Nanobody substitutions against a Symbiodiniaceae Aurora kinase

The target was Aurora kinase from Symbiodiniaceae, possibly a single domain of it.

Target sequence: MDVGSTTVKEEQFVRLDVEQCYDEFLELIWRQGGSLGVPQILEEGDPRSGRGCARRVGLFIVERVVEAERGQFLEYTIEKPWPTSYNRARVSFQDVEGNTVITWTSNFTPFPCCGWLRFVVSWAFRQLLADLAEAAKEKTEPR

Starting nanobody, numbered sequentially along the chain: DVQLVESGGGLVQPGGSLRLSCAASESVFGGGLMAWYRQGPGEQRELVAVISGGGVINYADSVKGRFTISRDNAKNMVYLLMSNLRPEDTAVYYCNRILYEPWGQGTQVTVSS

In silico complex, binder last:
């Protein structure tokens, strides 16, 4: 039953190859939270892929990496508590002329009172992807 | 049926300027990562400029400082303002969403005296 199901999808071009982009995403965005605030890492997971890593974002949102392949994708879920009935998110890394197009997709079913959630998630993804793209420019275009 | 329409190309002298426009269907545009590409005679299509739904921009080194990409999300339009054009900028210019396979017809830009 997908009544009320929501997909948020944001894309960003990053001037790093897929393995470099993955490593930068995992460290700068996932572990350090970019410009949106440092999460509390509850479980470290695999140091290279991030698989199994759990982090608390904000006051009480816990996200866990459930599947990951370095340079290809990272999938996570929100374990507790969020105003949705289910959720799954995937960050994928695709090569484009030696650079990366990173795609951040979240699928969830918000509770009826929480339709605004898609805008908050979209905004957060855009900000974090912008942080990553900026960091990549500083590494490849020093001035 | 028509998902991408490029326009604004033409013949211009070196040092001149042109503004390319791209109208995309909502299904192609969709707040996604839009780009301009170009393909010169006998060459492969190459990425020229990319703009995200949130306005984050990347340029190829060969055009940085001379070209400006922009987008109008309300109208599903993407633009490329080309300044200080050089003969090596001569190409067919294509607009597309990154990783979308169908292409438009493109618009010819010719820089020659």
């Amino acid at each position: 039953m997908d009544v009320g199901s929501t997909t948020v999808k944001e894309e960003q071009f990053v001037r790093l190859d897929v393995e470099q982009c993955y490593d930068e995403f995992l460290e700068l965005i996932w572990r350090q939270g970019g410009s949106l605030g440092v999460p509390q890492i509850l479980e470290e997971g695999d140091p290279r892929s991030g698989r199994g890593c759990a982090r608390r974002v904000g006051l009480f949102i816990v996200e866990r990496v459930v599947e990951a392949e370095r340079g290809q994708f990272l999938e996570y879920t929100i374990e507790k508590p969020w105003p949705t009935s289910y959720n799954r998110a995937r960050v994928s890394f695709q090569d484009v002329e030696g650079n990366t197009v990173i795609t951040w997709t979240s699928n969830f079913t918000p509770f009826p009172c929480c339709g605004w959630l898609r805008f908050v998630v979209s905004w957060a993804f855009r900000q974090l992807l912008a942080d990553l793209a900026e960091a990549a420019k500083e590494k490849t275009e020093p001035r | 049926d028509v998902q991408l329409v490029e326009s604004g190309g033409g013949l211009v002298q070196p040092g001149g300027s042109l503004r390319l426009s791209c109208a995309a269907s909502e299904s192609v545009f969709g707040g996604g990562l839009m780009a301009w590409y170009r393909q010169g005679p006998g060459e492969q299509r190459e990425l020229v400029a990319v703009i995200s739904g949130g306005g984050v921009i990347n340029y190829a080194d060969s055009v940085k400082g001379r070209f400006t990409i922009s987008r109008d999300n309300a109208k599903n339009m993407v633009y490329l303002l080309m300044s200080n054009l050089r003969p090596e900028d001569t190409a067919v210019y294509y607009c597309n969403r990154i990783l979308y396979e169908p292409w438009g017809q493109g618009t010819q830009v010719t820089v020659s005296s």

All structures and binding outcomes here were computed, and none was measured experimentally.

The first mutant, L33M + S52T, ranked far worse than the starting design, which remained the baseline. In CDR1, the binder's Leu33 had made a backbone hydrogen bond to the target's Glu11 and lain against Glu11, Gln12, Phe13 and Val101. Ser52, in CDR2, had only grazed Glu11 and Gln12. The mutant could not be placed reliably on the target, so no new contacts explained the loss.

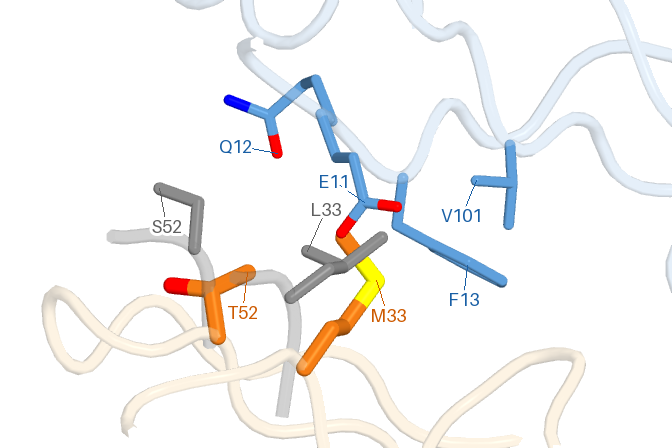
L33M + S52T near the target's Glu11, Gln12, Phe13 and Val101, with old side chains in gray, new ones in orange and target residues in blue. The close-ups each come from a single predicted structure, whose polar contacts are dashed; the description keeps to bonds found in a majority of the models.

With L33P + Y59W, predicted affinity decreased. Pro33 still touched the target's Glu11 but lost the backbone hydrogen bond and leucine's other contacts. In CDR2, Trp59 kept the backbone bond that tyrosine had made to the target's Arg15. Proline, which has no backbone NH to donate, was the likelier cause. Neither substitution was kept.

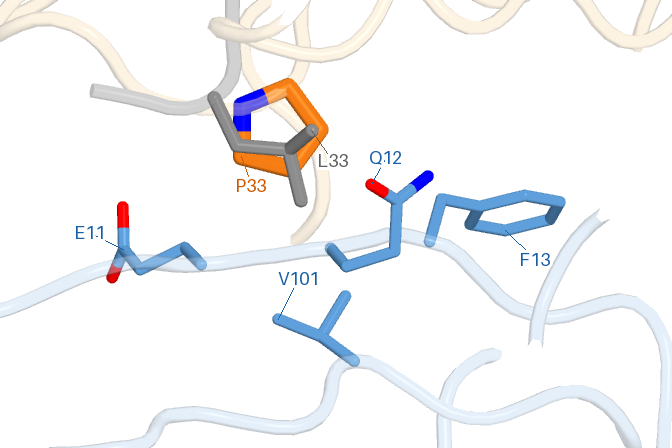
L33P beside the target's Glu11, Gln12, Phe13 and Val101.

G32R + I98M ranked about level with the baseline. In CDR3, Met98 kept isoleucine's contact with the target's Val101 and also reached Phe13. In CDR1, where Gly32 had just brushed Glu11, arginine brought a positive charge close to the target's Lys9. Repulsion may have cancelled the extra packing, or both may have mattered little. The baseline stood.

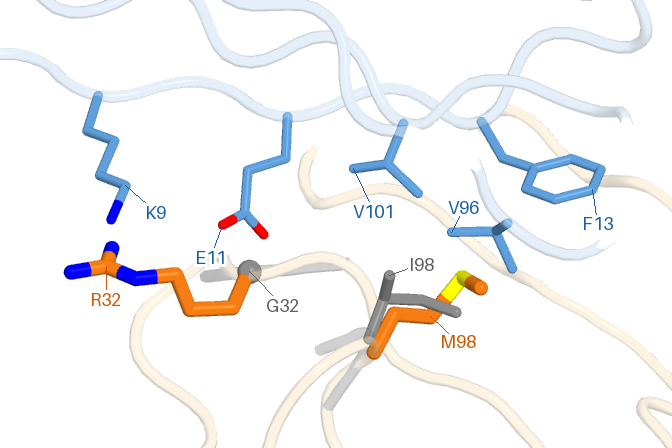
G32R + I98M with the target's Lys9, Glu11, Phe13, Val96 and Val101.

G32T + L33V was predicted to bind more tightly and became the baseline. Thr32, like glycine, hardly met the target's Glu11. Val33 gave up Phe13 and Val101 but held its backbone bond to Glu11 and its packing on Glu11 and Gln12. The binder's Gly31 gained a backbone-to-backbone hydrogen bond with Glu11, and Ser52 now packed against Gln12 and hydrogen-bonded to it, although Tyr59 lost its bond to Arg15. The shorter valine may have let the loops settle closer to this target strand, but its effect was not separated from that of Thr32.

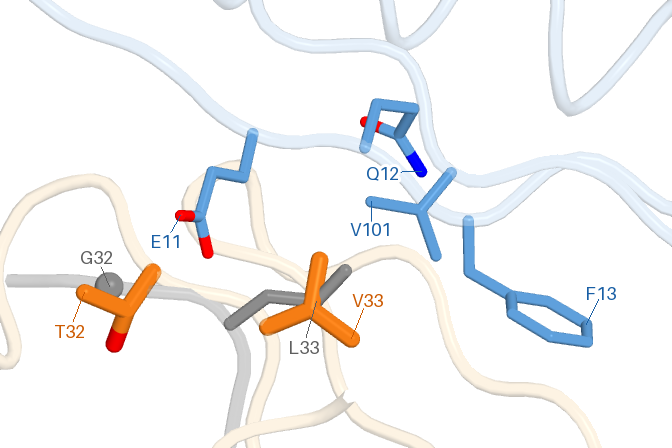
G32T + L33V next to the target's Glu11, Gln12, Phe13 and Val101.

Predicted affinity increased with G30N + G53S. In CDR1, Asn30 only skimmed the target's Lys9, where glycine had had no steady contact. In CDR2, Gly53 had sat at the fringe of Glu11 and Arg126, whereas Ser53 hydrogen-bonded to Glu10 and to the Glu11 backbone, including a backbone-to-backbone bond. A small hydroxyl side chain suits an exposed, acidic strand, so serine probably contributed more. The binder's Tyr59 also recovered its bond to Arg15, while Ile57 lost its backbone bond to the target's Lys137. Both substitutions were carried forward.

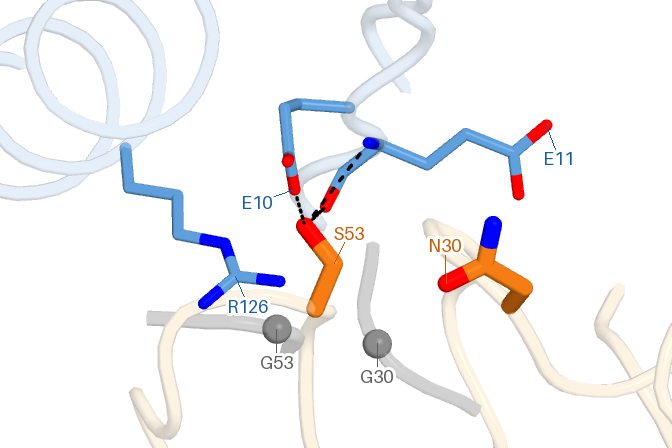
G30N + G53S, shown with the target's Glu10, Glu11 and Arg126.

V50L + I57P + N58D, all in CDR2, ranked better than that baseline and replaced it. Leu50 rested on the target's Phe13, as valine had. Pro57 came marginally within reach of Lys137, where isoleucine no longer had a stable contact. Asp58 kept asparagine's packing on Phe13 and added a salt bridge to the target's Arg15. That charge pair was the most evident gain, though the substitutions were not tested separately.

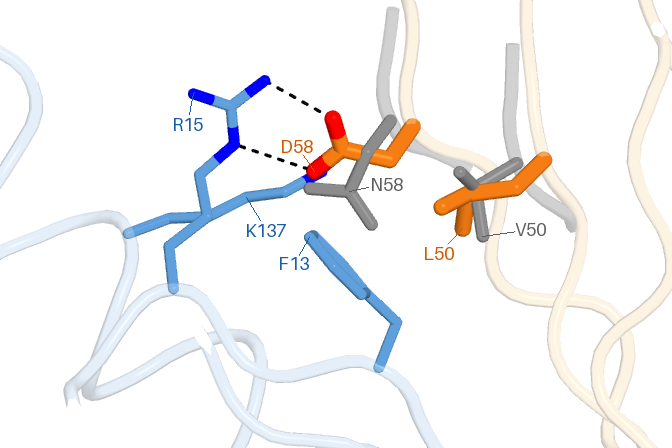
V50L and N58D with the target's Phe13, Arg15 and Lys137.

V33I + P57Y was predicted to bind more weakly and was dropped. Ile33 extended beyond valine's contacts to the target's Phe13 and Val101, and Tyr57 made a backbone bond to Lys137 that proline had lacked. However, the binder's Ser52 lost its packing on Gln12 and its bond to the Phe13 backbone, and Ser53 lost its backbone pairing with Glu11. Extra bulk at position 33 may have eased CDR2 away from the strand.

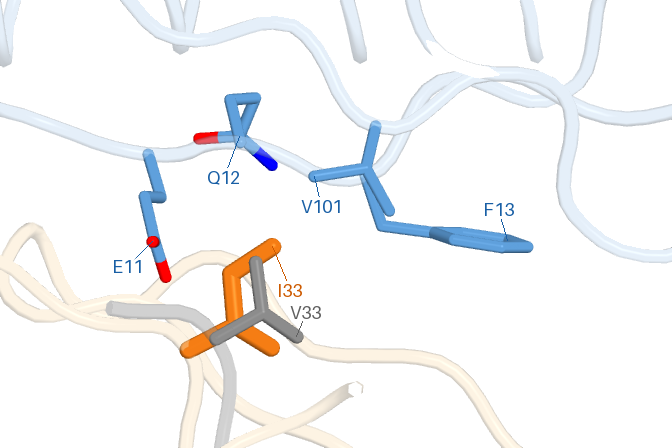
V33I among the target's Glu11, Gln12, Phe13 and Val101.

N30Q + L99Q left predicted affinity essentially unchanged. Gln30 was as peripheral to the target's Lys9 as asparagine had been. In CDR3, Leu99 had packed against the target's Gln94 and Val96, while Gln99 hydrogen-bonded to Gln94 and the Asp95 backbone. Polar contacts apparently stood in for nonpolar ones here, and the baseline was retained.

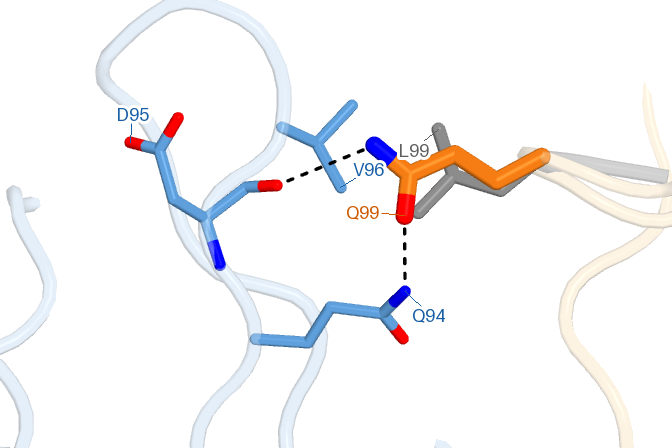
L99Q beside the target's Gln94, Asp95 and Val96.

For V33W + S52H, the ranking was far worse. Val33 had fitted against the target's Glu11 and Gln12, and Ser52 had hydrogen-bonded to Gln12 and the Phe13 backbone. No dependable binding position emerged for the mutant, which was discarded. Aromatic rings were plausibly too large for such closely fitted sites.

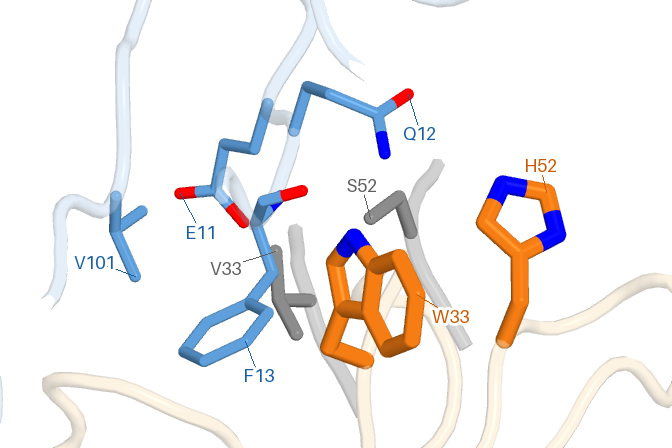
V33W + S52H near the target's Glu11, Gln12, Phe13 and Val101.

S52Q + S53Y brought a large decrease in predicted affinity. Gln52 packed on the target's Phe13 and still bonded to its backbone, but lost serine's hold on Gln12. Tyr53 gave up the hydrogen bonds to Glu10 and Glu11 and leaned on Arg126, in a target helix. The binder's Val56 also left Ala130, and Tyr59 lost its bond to Arg15, suggesting that the larger side chains had displaced CDR2. The baseline kept its serines.

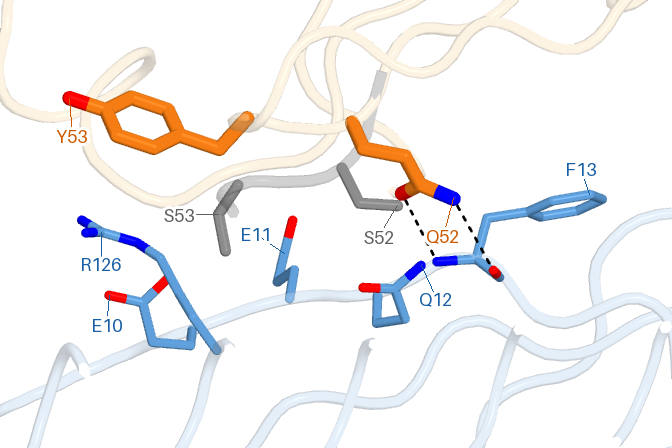
S52Q + S53Y with the target's Glu10, Glu11, Gln12, Phe13 and Arg126.

S53Y + D58Y + L99F ranked far below the baseline and was not adopted. Tyr53 again traded the target's Glu10 and Glu11 for Arg126. Tyr58 packed on the target's Phe13 and Glu97 but could not form aspartate's salt bridge with Arg15. Phe99 added Val101 to leucine's contacts with Gln94 and Val96. The added aromatic packing seemingly failed to make up for the lost polar interactions.

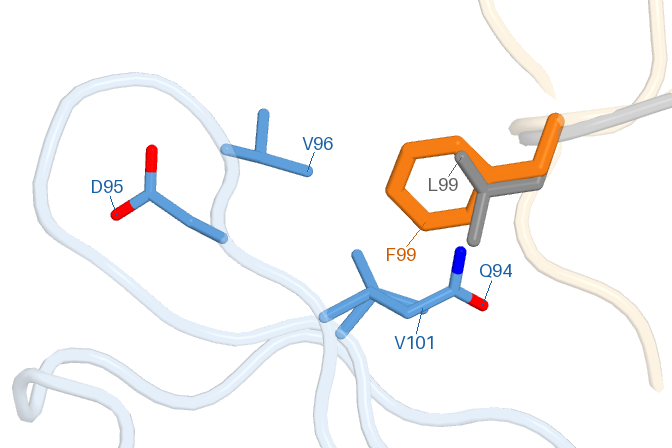
L99F with the target's Gln94, Asp95, Val96 and Val101, the old binder being overlaid on the new pose.

The mutant V33L + D58H was predicted to bind much more weakly and was set aside. Leu33 reached the target's Phe13 and Val101, while the binder's Ser52 and Ser53 lost the same strand contacts as with Ile33. That repetition supported the idea that a side chain larger than valine interferes with CDR2. His58 lay against Phe13 and Arg15 without the salt bridge, which may have deepened the loss.

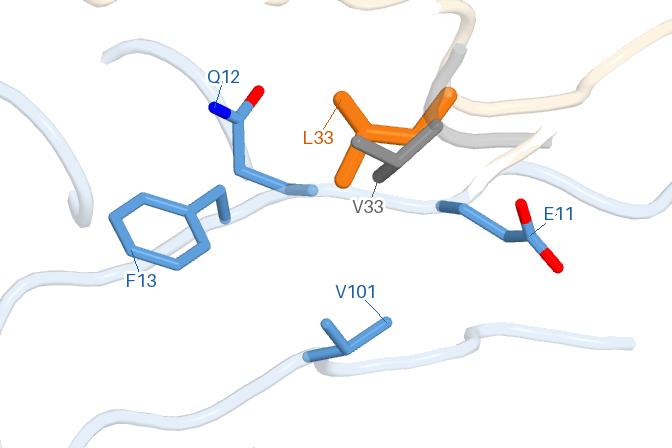
V33L against the target's Glu11, Gln12, Phe13 and Val101.

Predicted affinity fell sharply with S53Y + R97E + L99P, leaving the baseline in place. Tyr53 once more lay on the target's Arg126 without serine's hydrogen bonds. In CDR3, Arg97 had formed a salt bridge with the target's Glu11 while sitting near the like-charged Lys9. Glu97 reversed this, pairing with Lys9 and facing Glu11 with a like charge. Pro99 kept Gln94 but lost Val96. With Tyr53 present, the cost of the CDR3 substitutions could not be judged.

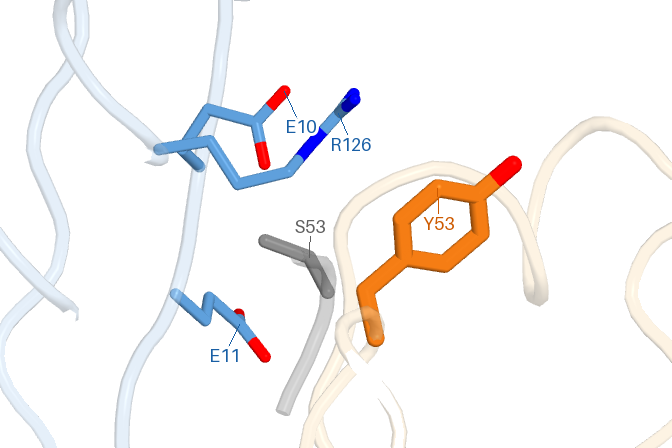
S53Y with the target's Glu10, Glu11 and Arg126.

S53I + G54S ranked much worse and was rejected. Ile53 behaved like tyrosine, packing on the target's Arg126 and losing the bonds to Glu10 and Glu11. Ser54 only brushed Gln12, much as glycine had brushed Glu10 and Arg126. Since aliphatic and aromatic replacements had the same effect on contacts, position 53 appeared to need small size as well as hydrogen bonding.

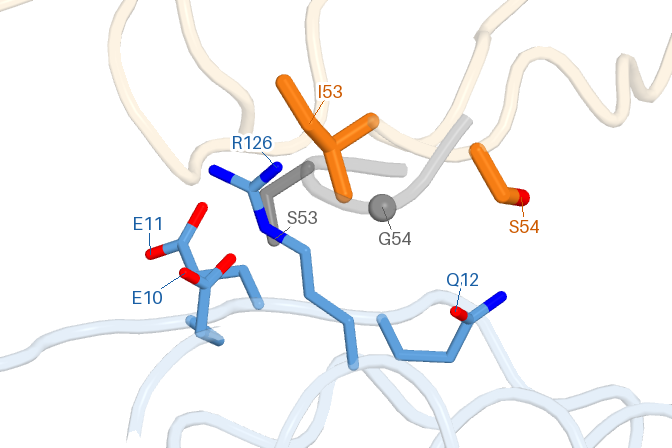
S53I + G54S near the target's Glu10, Glu11, Gln12 and Arg126.

With G31D + G54E, the predicted binding was far weaker, and the baseline was unchanged. The binder's Gly31 had paired its backbone with the target's Glu11, and Gly54 had been at the edge of Glu10 and Arg126. The mutant's placement was too uncertain to show a cause. New negative charges near the target's glutamates, or the loss of glycine's backbone freedom, could have been responsible.

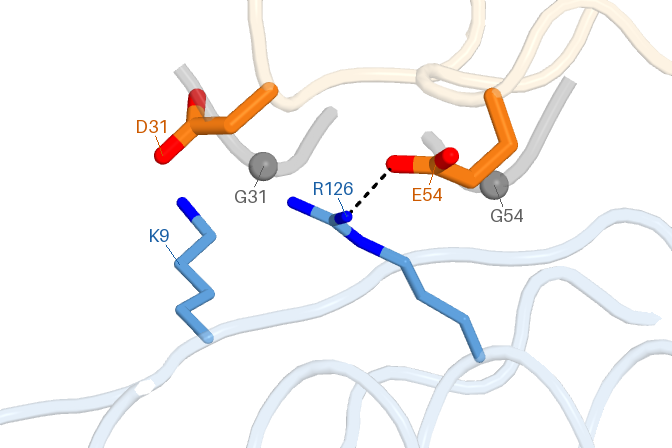
G31D + G54E with the target's Lys9 and Arg126.

L50V + S52N ranked far worse than the baseline and was not carried forward. Val50 touched the target's Phe13, as leucine had. Asn52 preserved serine's interactions with Gln12 but lost the bond to the Phe13 backbone, and the adjacent Ser53 lost its bonds to the Glu11 backbone. Valine had been tolerated in earlier baselines, so asparagine was the likelier cause, perhaps because even a modest enlargement disturbed the fit.

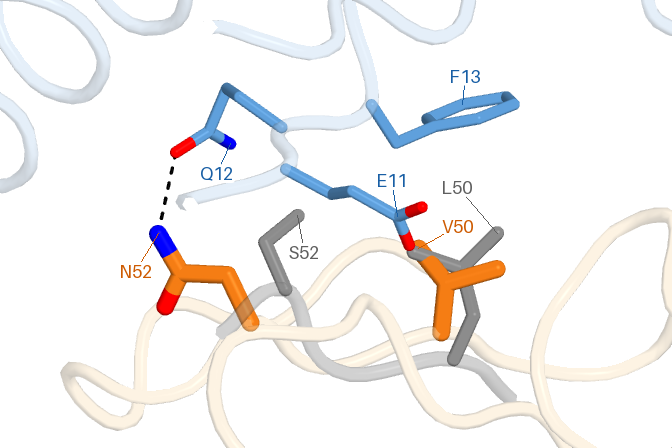
L50V + S52N beside the target's Glu11, Gln12 and Phe13.

The best design overall was G30N + G32T + L33V + V50L + G53S + I57P + N58D. It ranked far better than the start, and its interface was predicted with confidence.

Final sequence: DVQLVESGGGLVQPGGSLRLSCAASESVFNGTVMAWYRQGPGEQRELVALISSGGVPDYADSVKGRFTISRDNAKNMVYLLMSNLRPEDTAVYYCNRILYEPWGQGTQVTVSS

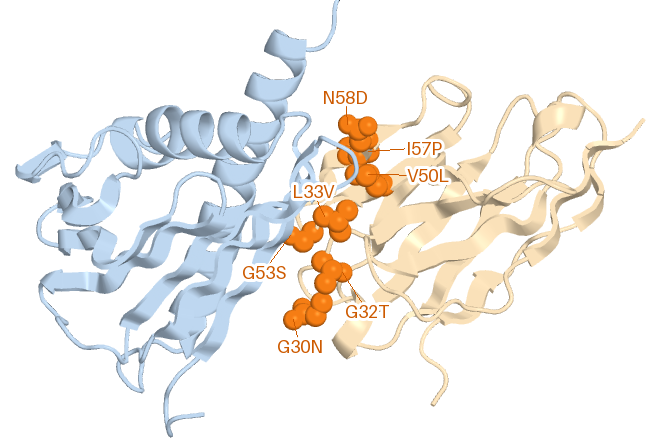
The whole final complex, with the target in pale blue, the binder in pale orange and side chains that differ from the start as orange spheres.

The predictions favored a binder that fitted closely along the target strand from Glu10 to Phe13, using small residues and backbone hydrogen bonds. On the binder, that meant glycine at 31 and valine at 33 against Glu11, serine at 52 for Gln12 and the Phe13 backbone, and serine at 53 for Glu10 and the Glu11 backbone. Around this core, the best design had leucine at 50 on Phe13, valine at 56 on Gln12 and Ala130, aspartate at 58 and the backbone of 59 engaging Arg15, and arginine at 97 opposite Glu11. Binder positions 98 and 99, near the target's Gln94, Val96 and Val101, seemed more permissive, as did position 30.

The predictions disfavored proline or anything larger than valine at 33, anything larger than serine at 52 or 53, aromatic replacements for Asp58, and acidic residues at 31 and 54 together. These substitutions were all made in combination, so the recurring patterns at 33, 52 and 53 were the strongest evidence. Extra packing on the target's Val101 or Arg126 never came with a better ranking when it cost hydrogen bonds to the strand.